# Mutations in a minibinder against an ArsR/SmtB family transcription factor

The target was a metalloregulator ArsR/SmtB family transcription factor from Eubacteriales.

Target sequence: MKTFFALPVNLTNMSILFKALGDETRLGILWMLMNEDLCVGDLADRMSMSKSSISHQLRVLRSVQLVKRRRAGKKIFYAIKDEKQRAFLINIYGSQIEINQIVSSGEGCTSDY

Starting binder sequence: ESLDERFLREARELASEAAPPGSPVQKHLLKFAYKSAQLIQQAEEQGDEELAKELFKAAFRIFVLVAEFVKERAKEAASEEDQ

Computed backbone of the complex, before any changes:
């Protein structure tokens, strides 16, 4: 049994994945998709970028299997591919649930009196 | 000092700047750093120094970008409470 085969594909795949993740725009896109599924236009608007630039970045993210497309009527939405990829991204970002809780806890605290 | 040890040392410094000690955010950043250091170490053990350098560079860039992103989101959350 050869120990070399235990990890050779994993290291190469991880290098490719890390290079795809090492981009501020792509990390921003992933952050937004962890919160909701979005079309190219929505992403472009939120990031103040052209649709063509966003489409290019999404192609890169699809090539490393982090995101998927789904069709809903005339629109194409992008989403995190699977729960496995979502769990991986949660380990990177770490604070999304806590930030969401901060936003939610702001309700009902008005001094009307 | 090997590449994996240097990566982990520098990543710990950035994690300390990005989040309070013991916070869930810091724990997640350190977990990513430890996993990345393990990949770098595996490449070194295979004698593939170019892959180890590529993994270091790519992982460190991710870590820097994510740490800054977390800081900006926490800053935005704090500012929204002033409304």

All structures and binding effects described here were computed, not measured.

## Central contacts of binder helices 2 and 3

In the first trial, valine in place of Ile62 raised predicted affinity greatly. Both residues lay against target Phe18 and Leu21 from helix 3, so local contacts did not explain the gain. Elsewhere, binder His28 acquired a hydrogen bond to the backbone of target Ile92 and a contact with Tyr93. This variant became the baseline.

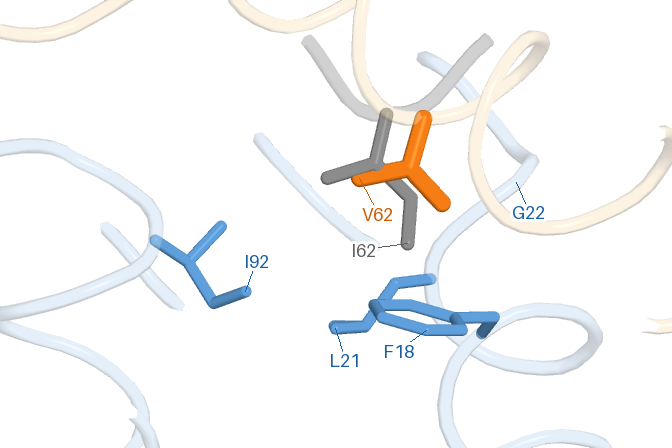
Valine (orange) in place of Ile62 (gray), with target Phe18, Leu21, Gly22 and Ile92 in blue. Throughout, dashed lines are the polar contacts of just the one model drawn; the description keeps to bonds found in a majority of the models.

Lysine in place of His28, on helix 2, underperformed the baseline in silico and was dropped. Lysine traded the backbone hydrogen bond to target Ile92 and the Tyr93 contact for a bond to Asn91 and contact with Ser95. The compact ring may have suited this site better than a flexible chain.

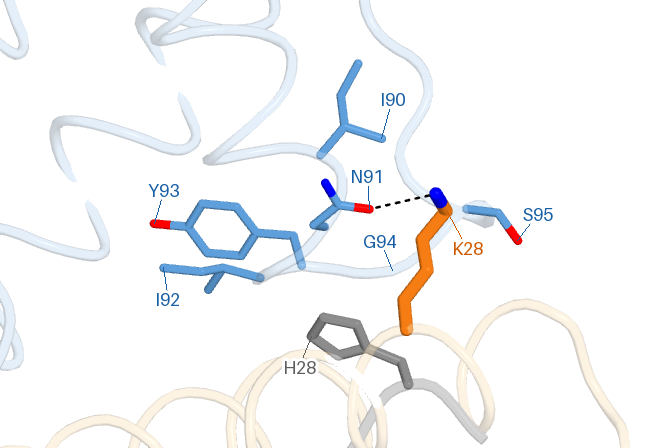
Lysine in place of His28, beside target residues Ile90 to Ser95.

With glycine in place of Lys35, predicted affinity was higher, and the mutation was carried forward. Lysine had rested against target Phe4 and Phe5, which glycine only grazed. Removing a long, charged side chain from helix 2 may have given these aromatic rings more room.

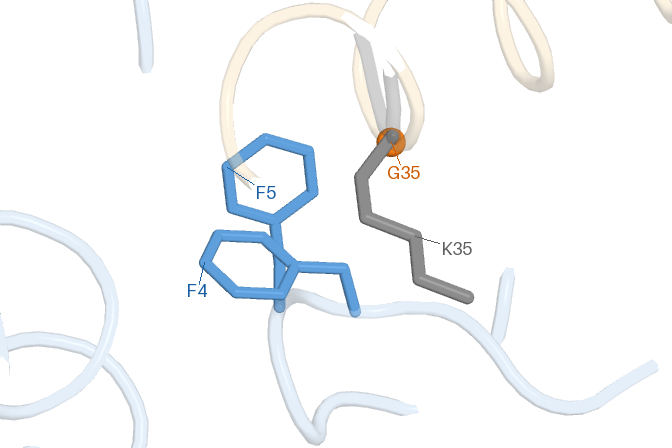
Glycine in place of Lys35, near target Phe4 and Phe5.

Valine in place of Phe69 was expected to hurt binding and was not retained. The phenylalanine had reached from helix 3 to target Trp31 and Tyr93, whereas valine made no lasting contact. It was probably too short for that aromatic patch and offered no polar interaction in exchange.

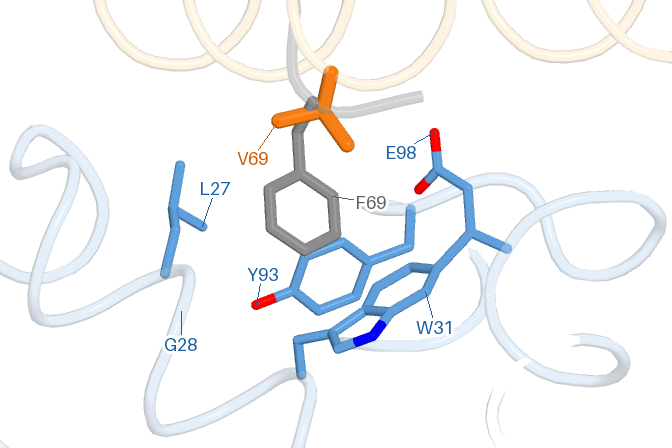
Valine in place of Phe69, with target Leu27, Trp31 and Tyr93.

Predicted affinity fell sharply with glycine in place of Val62. Valine had covered target Phe18 and Leu21, but the variant could not be placed reliably on the target. Glycine presumably left a hydrophobic cavity and may also have loosened the helix.

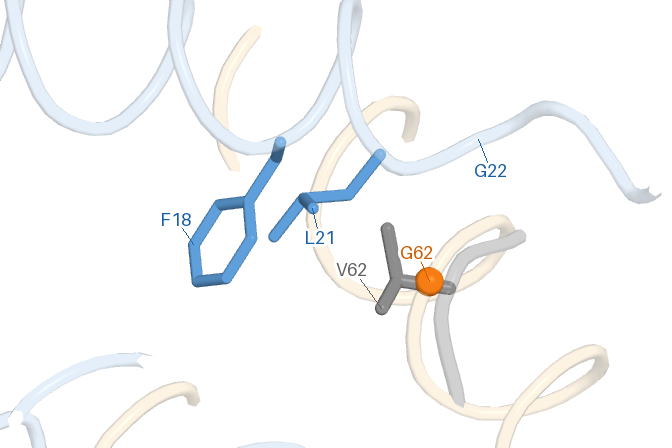
Glycine in place of Val62, overlaid on the baseline pose near target Phe18, Leu21 and Gly22.

Methionine in place of Ala59 performed much like the baseline in silico and was not adopted. Both helix 3 residues touched target Phe18. That ring gained contact with binder Phe32 but lost Leu39 and Leu55, while binder Gln42 lost target Leu11, suggesting that the added bulk merely redistributed the packing.

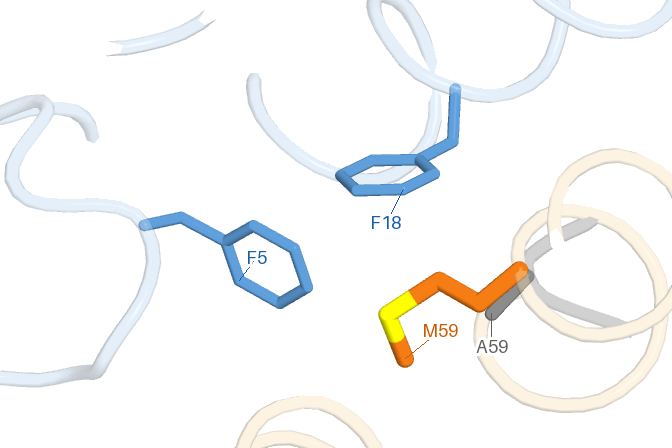
Methionine in place of Ala59, beside target Phe5 and Phe18.

Lysine in place of Arg73 left predicted affinity essentially unchanged, so arginine stayed. Either long, positively charged side chain could lie against target Trp31 from this later turn of helix 3.

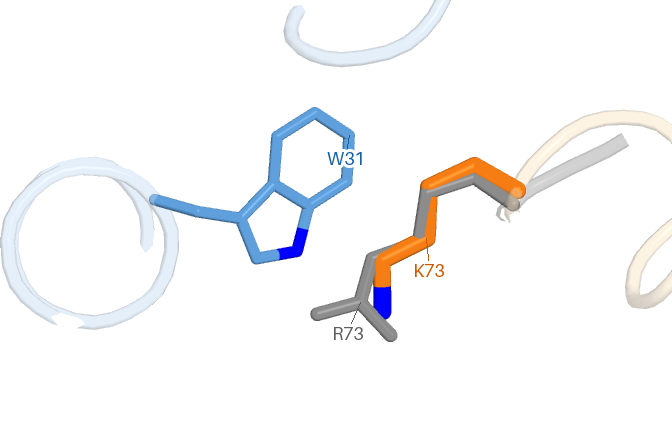
Lysine in place of Arg73, next to target Trp31.

Leucine in place of Ala58 underperformed severely in silico. Alanine had fitted against target Phe18 and Lys19, and no dependable complex emerged with leucine. Helix 3 probably approached the target too closely here to admit a large, branched side chain.

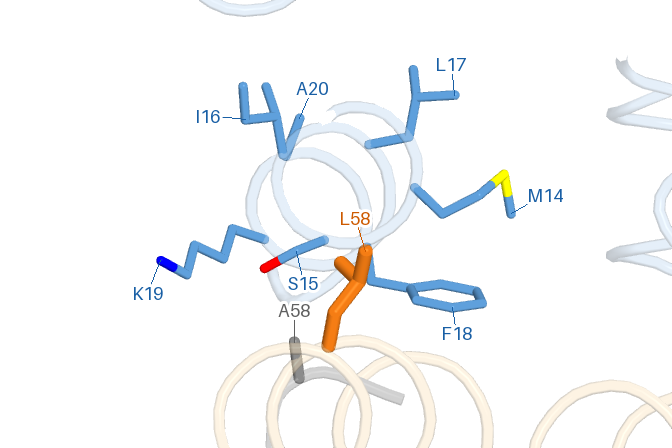
Leucine in place of Ala58, overlaid on the baseline pose along target Met14 to Ala20.

## The hydrophobic face and its margins

A trial combining arginine in place of Lys31, glutamate in place of Phe32 and histidine in place of Arg73 gave far lower predicted affinity. The original residues had met target Phe4, Phe5, Ile92 and Trp31 between them; the variant's position was uncertain. Putting a charge into the hydrophobic site of binder Phe32 was a plausible cause, though it was not tested alone.

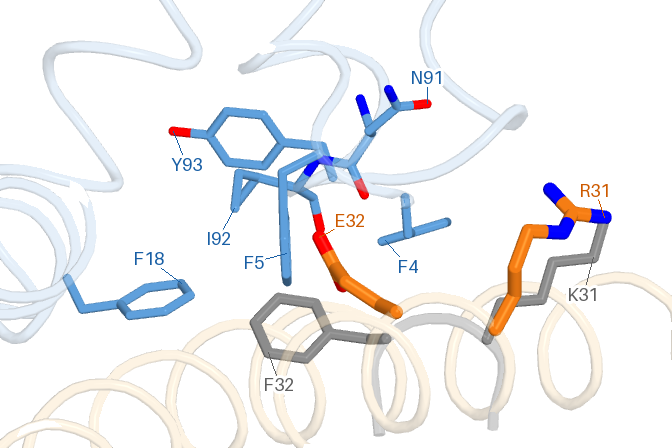
Glutamate in place of Phe32 and arginine in place of Lys31, overlaid on the baseline pose near target Phe4, Phe5 and Ile92.

Lysine in place of Leu55, serine in place of Ala58 and isoleucine in place of Phe69 were together expected to hurt greatly. Leu55 had spanned target Leu11, Met14, Ser15 and Phe18, and the variant had no well-defined binding mode. Added polarity on this face of helix 3 and loss of the ring at position 69 could each have contributed.

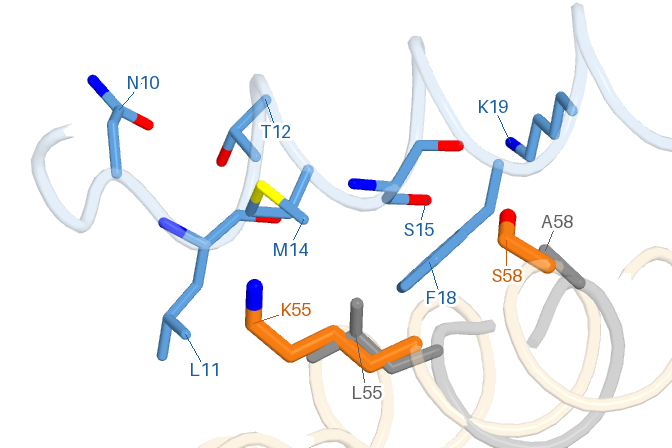
Lysine in place of Leu55 and serine in place of Ala58, overlaid on the baseline pose near target Leu11, Met14, Phe18 and Lys19.

Predicted affinity was also much lower with proline in place of both Val25 and Gly35, plus asparagine in place of Phe69. No reliable arrangement was found. Of the three original residues, only Phe69 had made firm contact, with target Trp31 and Tyr93. The prolines, lacking backbone amide hydrogens, may have distorted helix 2, but the effects could not be separated.

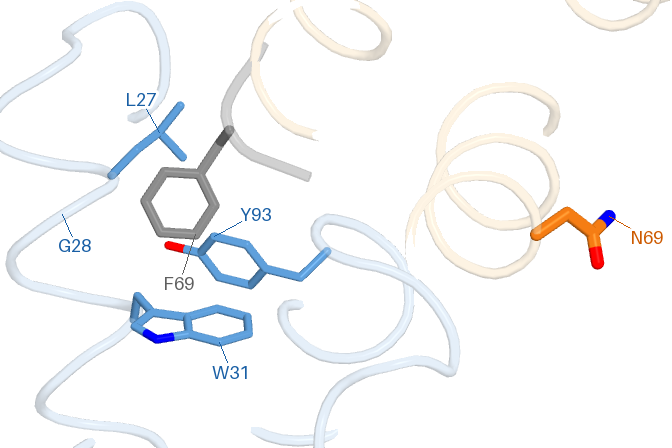
Asparagine in place of Phe69, overlaid on the baseline pose near target Leu27, Trp31 and Tyr93.

The next trial, with valine in place of Pro24, tyrosine in place of Phe32 and valine in place of Ala43, underperformed by a wide margin in silico. Position 24 still only brushed target Gln96, tyrosine exchanged target Phe4 for Phe18, and Val43 engaged target Leu11. Binder Leu39 and Gln42 both lost Leu11, and Leu39 also lost Phe18, suggesting that the combined bulk disturbed packing along helix 2.

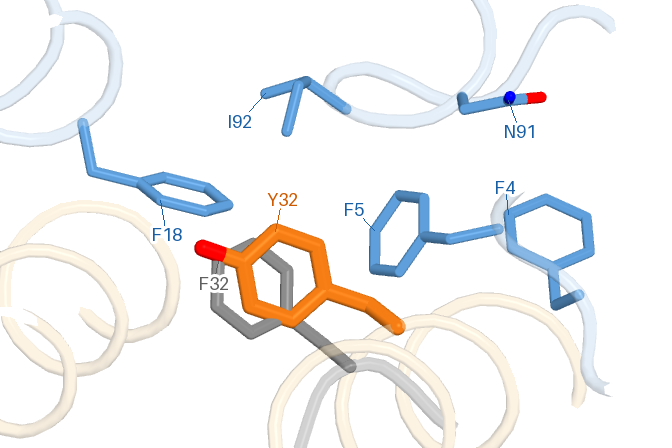
Tyrosine in place of Phe32, among target Phe4, Phe5, Phe18 and Ile92.

Methionine in place of Phe69 was predicted to be roughly neutral and was not kept. It preserved the contacts with target Trp31 and Tyr93 and added Leu27. Unlike valine, it apparently had the reach to stand in for the ring.

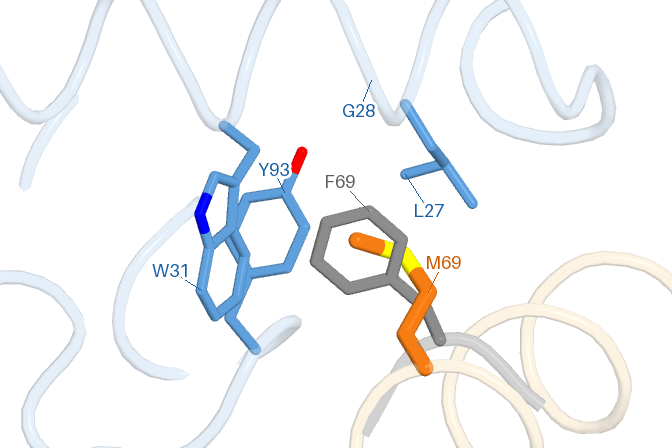
Methionine in place of Phe69, beside target Leu27, Trp31 and Tyr93.

Combining phenylalanine in place of Leu39, alanine in place of Val62 and methionine in place of Leu65 lowered predicted affinity steeply. Positions 39 and 62 kept their partners, while position 65 retained target Gly22 but lost Asp23 and Leu27. Binder Val66 and Phe69 picked up Leu27, and binder Phe32 gained target Phe18, so the contacts offered no clear explanation for so large a drop.

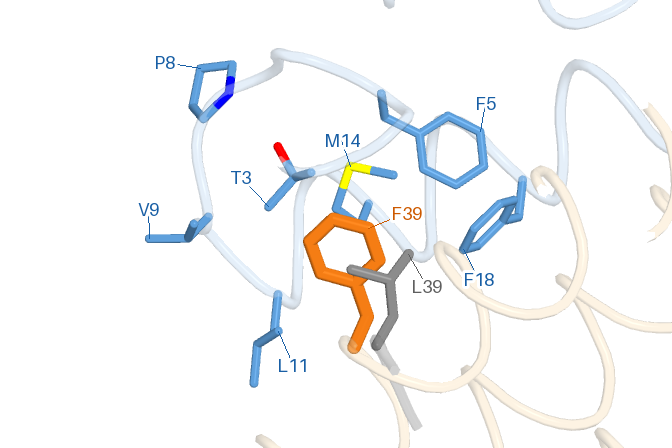
Phenylalanine in place of Leu39, among target Phe5, Leu11, Met14 and Phe18.

Methionine in place of Gln42 made little difference in silico, and the baseline stood. This helix 2 position kept target Met1 and Leu11 and added Val9, an extra hydrophobic contact without evident benefit.

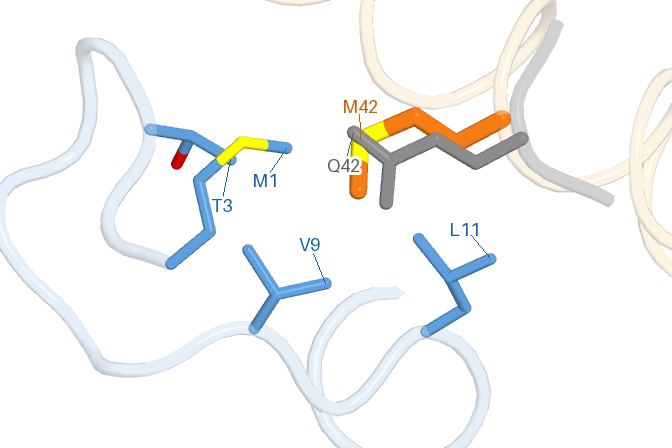
Methionine in place of Gln42, near target Met1, Val9 and Leu11.

Tyrosine in place of His28, asparagine in place of Leu39 and glutamine in place of Val62 were jointly expected to hurt severely. The modelled complex was too uncertain to assign contacts. Polar amides had replaced two aliphatic residues flanking target Phe18, probably a poor exchange, although losing the histidine that bonded to target Ile92 may also have mattered.

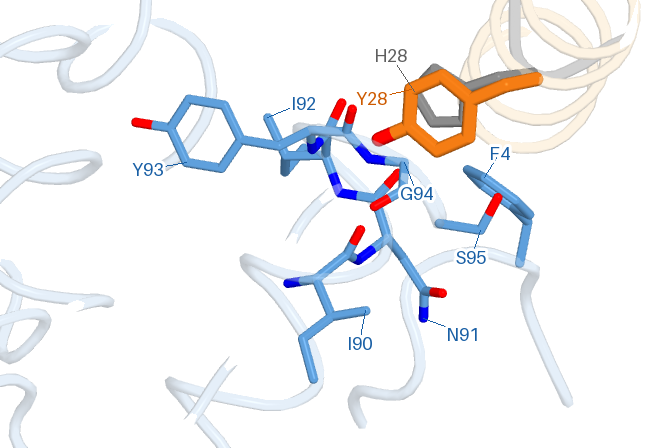
Tyrosine in place of His28, overlaid on the baseline pose near target Ile92, Tyr93 and Gly94.

A variant carrying methionine in place of Phe32, tyrosine in place of Leu39 and valine in place of Arg73 had far lower predicted affinity and no convincing placement. Tyrosine may have been too large or polar for leucine's site among target Phe5, Leu11, Met14 and Phe18. However, the partners of target Phe4, Ile92 and Trp31 had changed too.

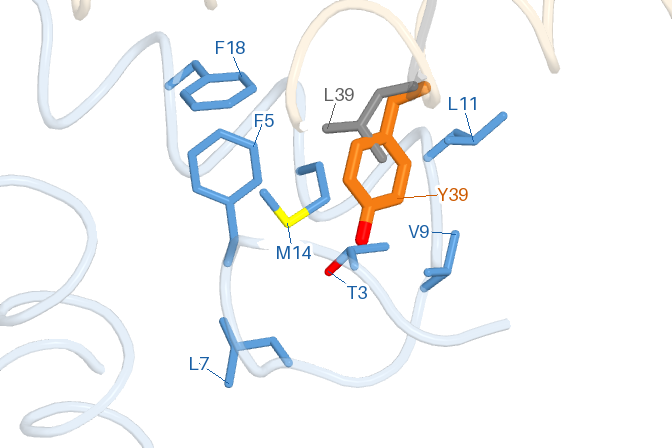
Tyrosine in place of Leu39, overlaid on the baseline pose near target Phe5, Leu11, Met14 and Phe18.

## Contacts toward the two ends of the target chain

Arginine in place of Pro24, glutamine in place of Lys31 and asparagine in place of Phe69 together outperformed the baseline in silico, and all three were carried forward. Where proline had only skimmed target Gln96, Arg24 formed a salt bridge with Glu98. Gln31 remained against target Phe4, while position 69 left target Trp31 and Tyr93 to hydrogen-bond with Gln96.

The surrounding interface also shifted. Binder Ala19 and Pro20 gained target Tyr113, and binder Val25 gained Glu98. Binder His28 lost its bond to target Ile92 and its Tyr93 contact, and binder Val66 lost Ile92. The new interactions may have outweighed these losses, but no single mutation could be credited.

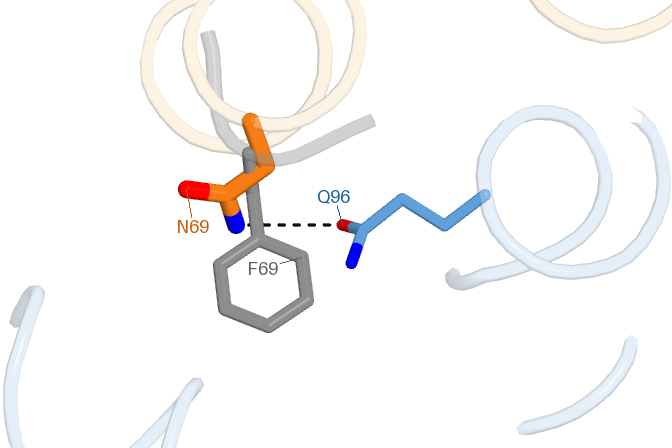
Asparagine in place of Phe69 beside target Gln96, with the earlier binder overlaid on the variant's pose.

Alanine in place of Ser36 gave lower predicted affinity than this new baseline and was discarded. Serine had lightly touched target Phe5 and Phe18 from helix 2; alanine settled against Phe5, and binder His28 bonded to the backbone of target Asn91. Binder Ala19 and Pro20 lost target Tyr113, however, and Val25 lost target Glu98, which may have cost more than was gained.

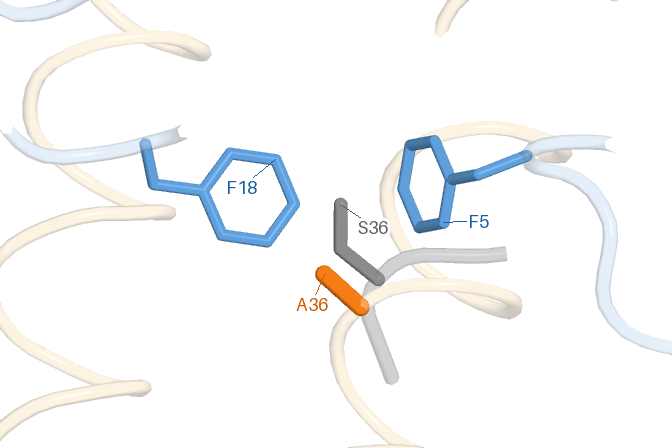
Alanine in place of Ser36, near target Phe5 and Phe18.

## The interface as a whole

The best design carried arginine in place of Pro24, glutamine in place of Lys31, glycine in place of Lys35, valine in place of Ile62 and asparagine in place of Phe69. Its interface was modelled with confidence, and its predicted affinity was far higher than that of the starting binder.

Final binder sequence: ESLDERFLREARELASEAAPPGSRVQKHLLQFAYGSAQLIQQAEEQGDEELAKELFKAAFRVFVLVAENVKERAKEAASEEDQ

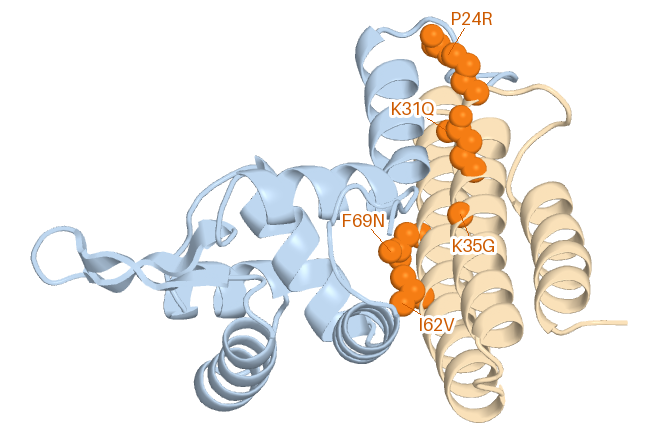
The final complex, with the target pale blue, the binder pale orange and side chains differing from the start as orange spheres.

The predictions favored a closely fitted hydrophobic face, with binder Phe32, Leu39, Leu55, Ala58, Val62 and Leu65 covering target Phe5, Leu11, Met14, Phe18, Leu21, Leu27 and Ile92. Size mattered: valine was preferred to isoleucine or glycine at binder position 62, alanine to leucine at 58, and glycine to lysine at 35. Binder His28 and Ser36 were better left alone, whereas positions 42 and 59 tolerated methionine and 73 tolerated lysine.

Around this face, the favored design paired binder Glu54 with target Lys19, Arg61 with the backbone of target Gly22, and Arg24 with target Glu98. Binder position 69 accepted either a long hydrophobic residue reaching target Trp31 and Tyr93 or, alongside Arg24 and Gln31, an asparagine bonded to target Gln96. The predictions argued against crowding or hollowing out the contacts around target Phe18 and, on the evidence of combined mutations only, against polar residues in the hydrophobic face or new prolines within helix 2.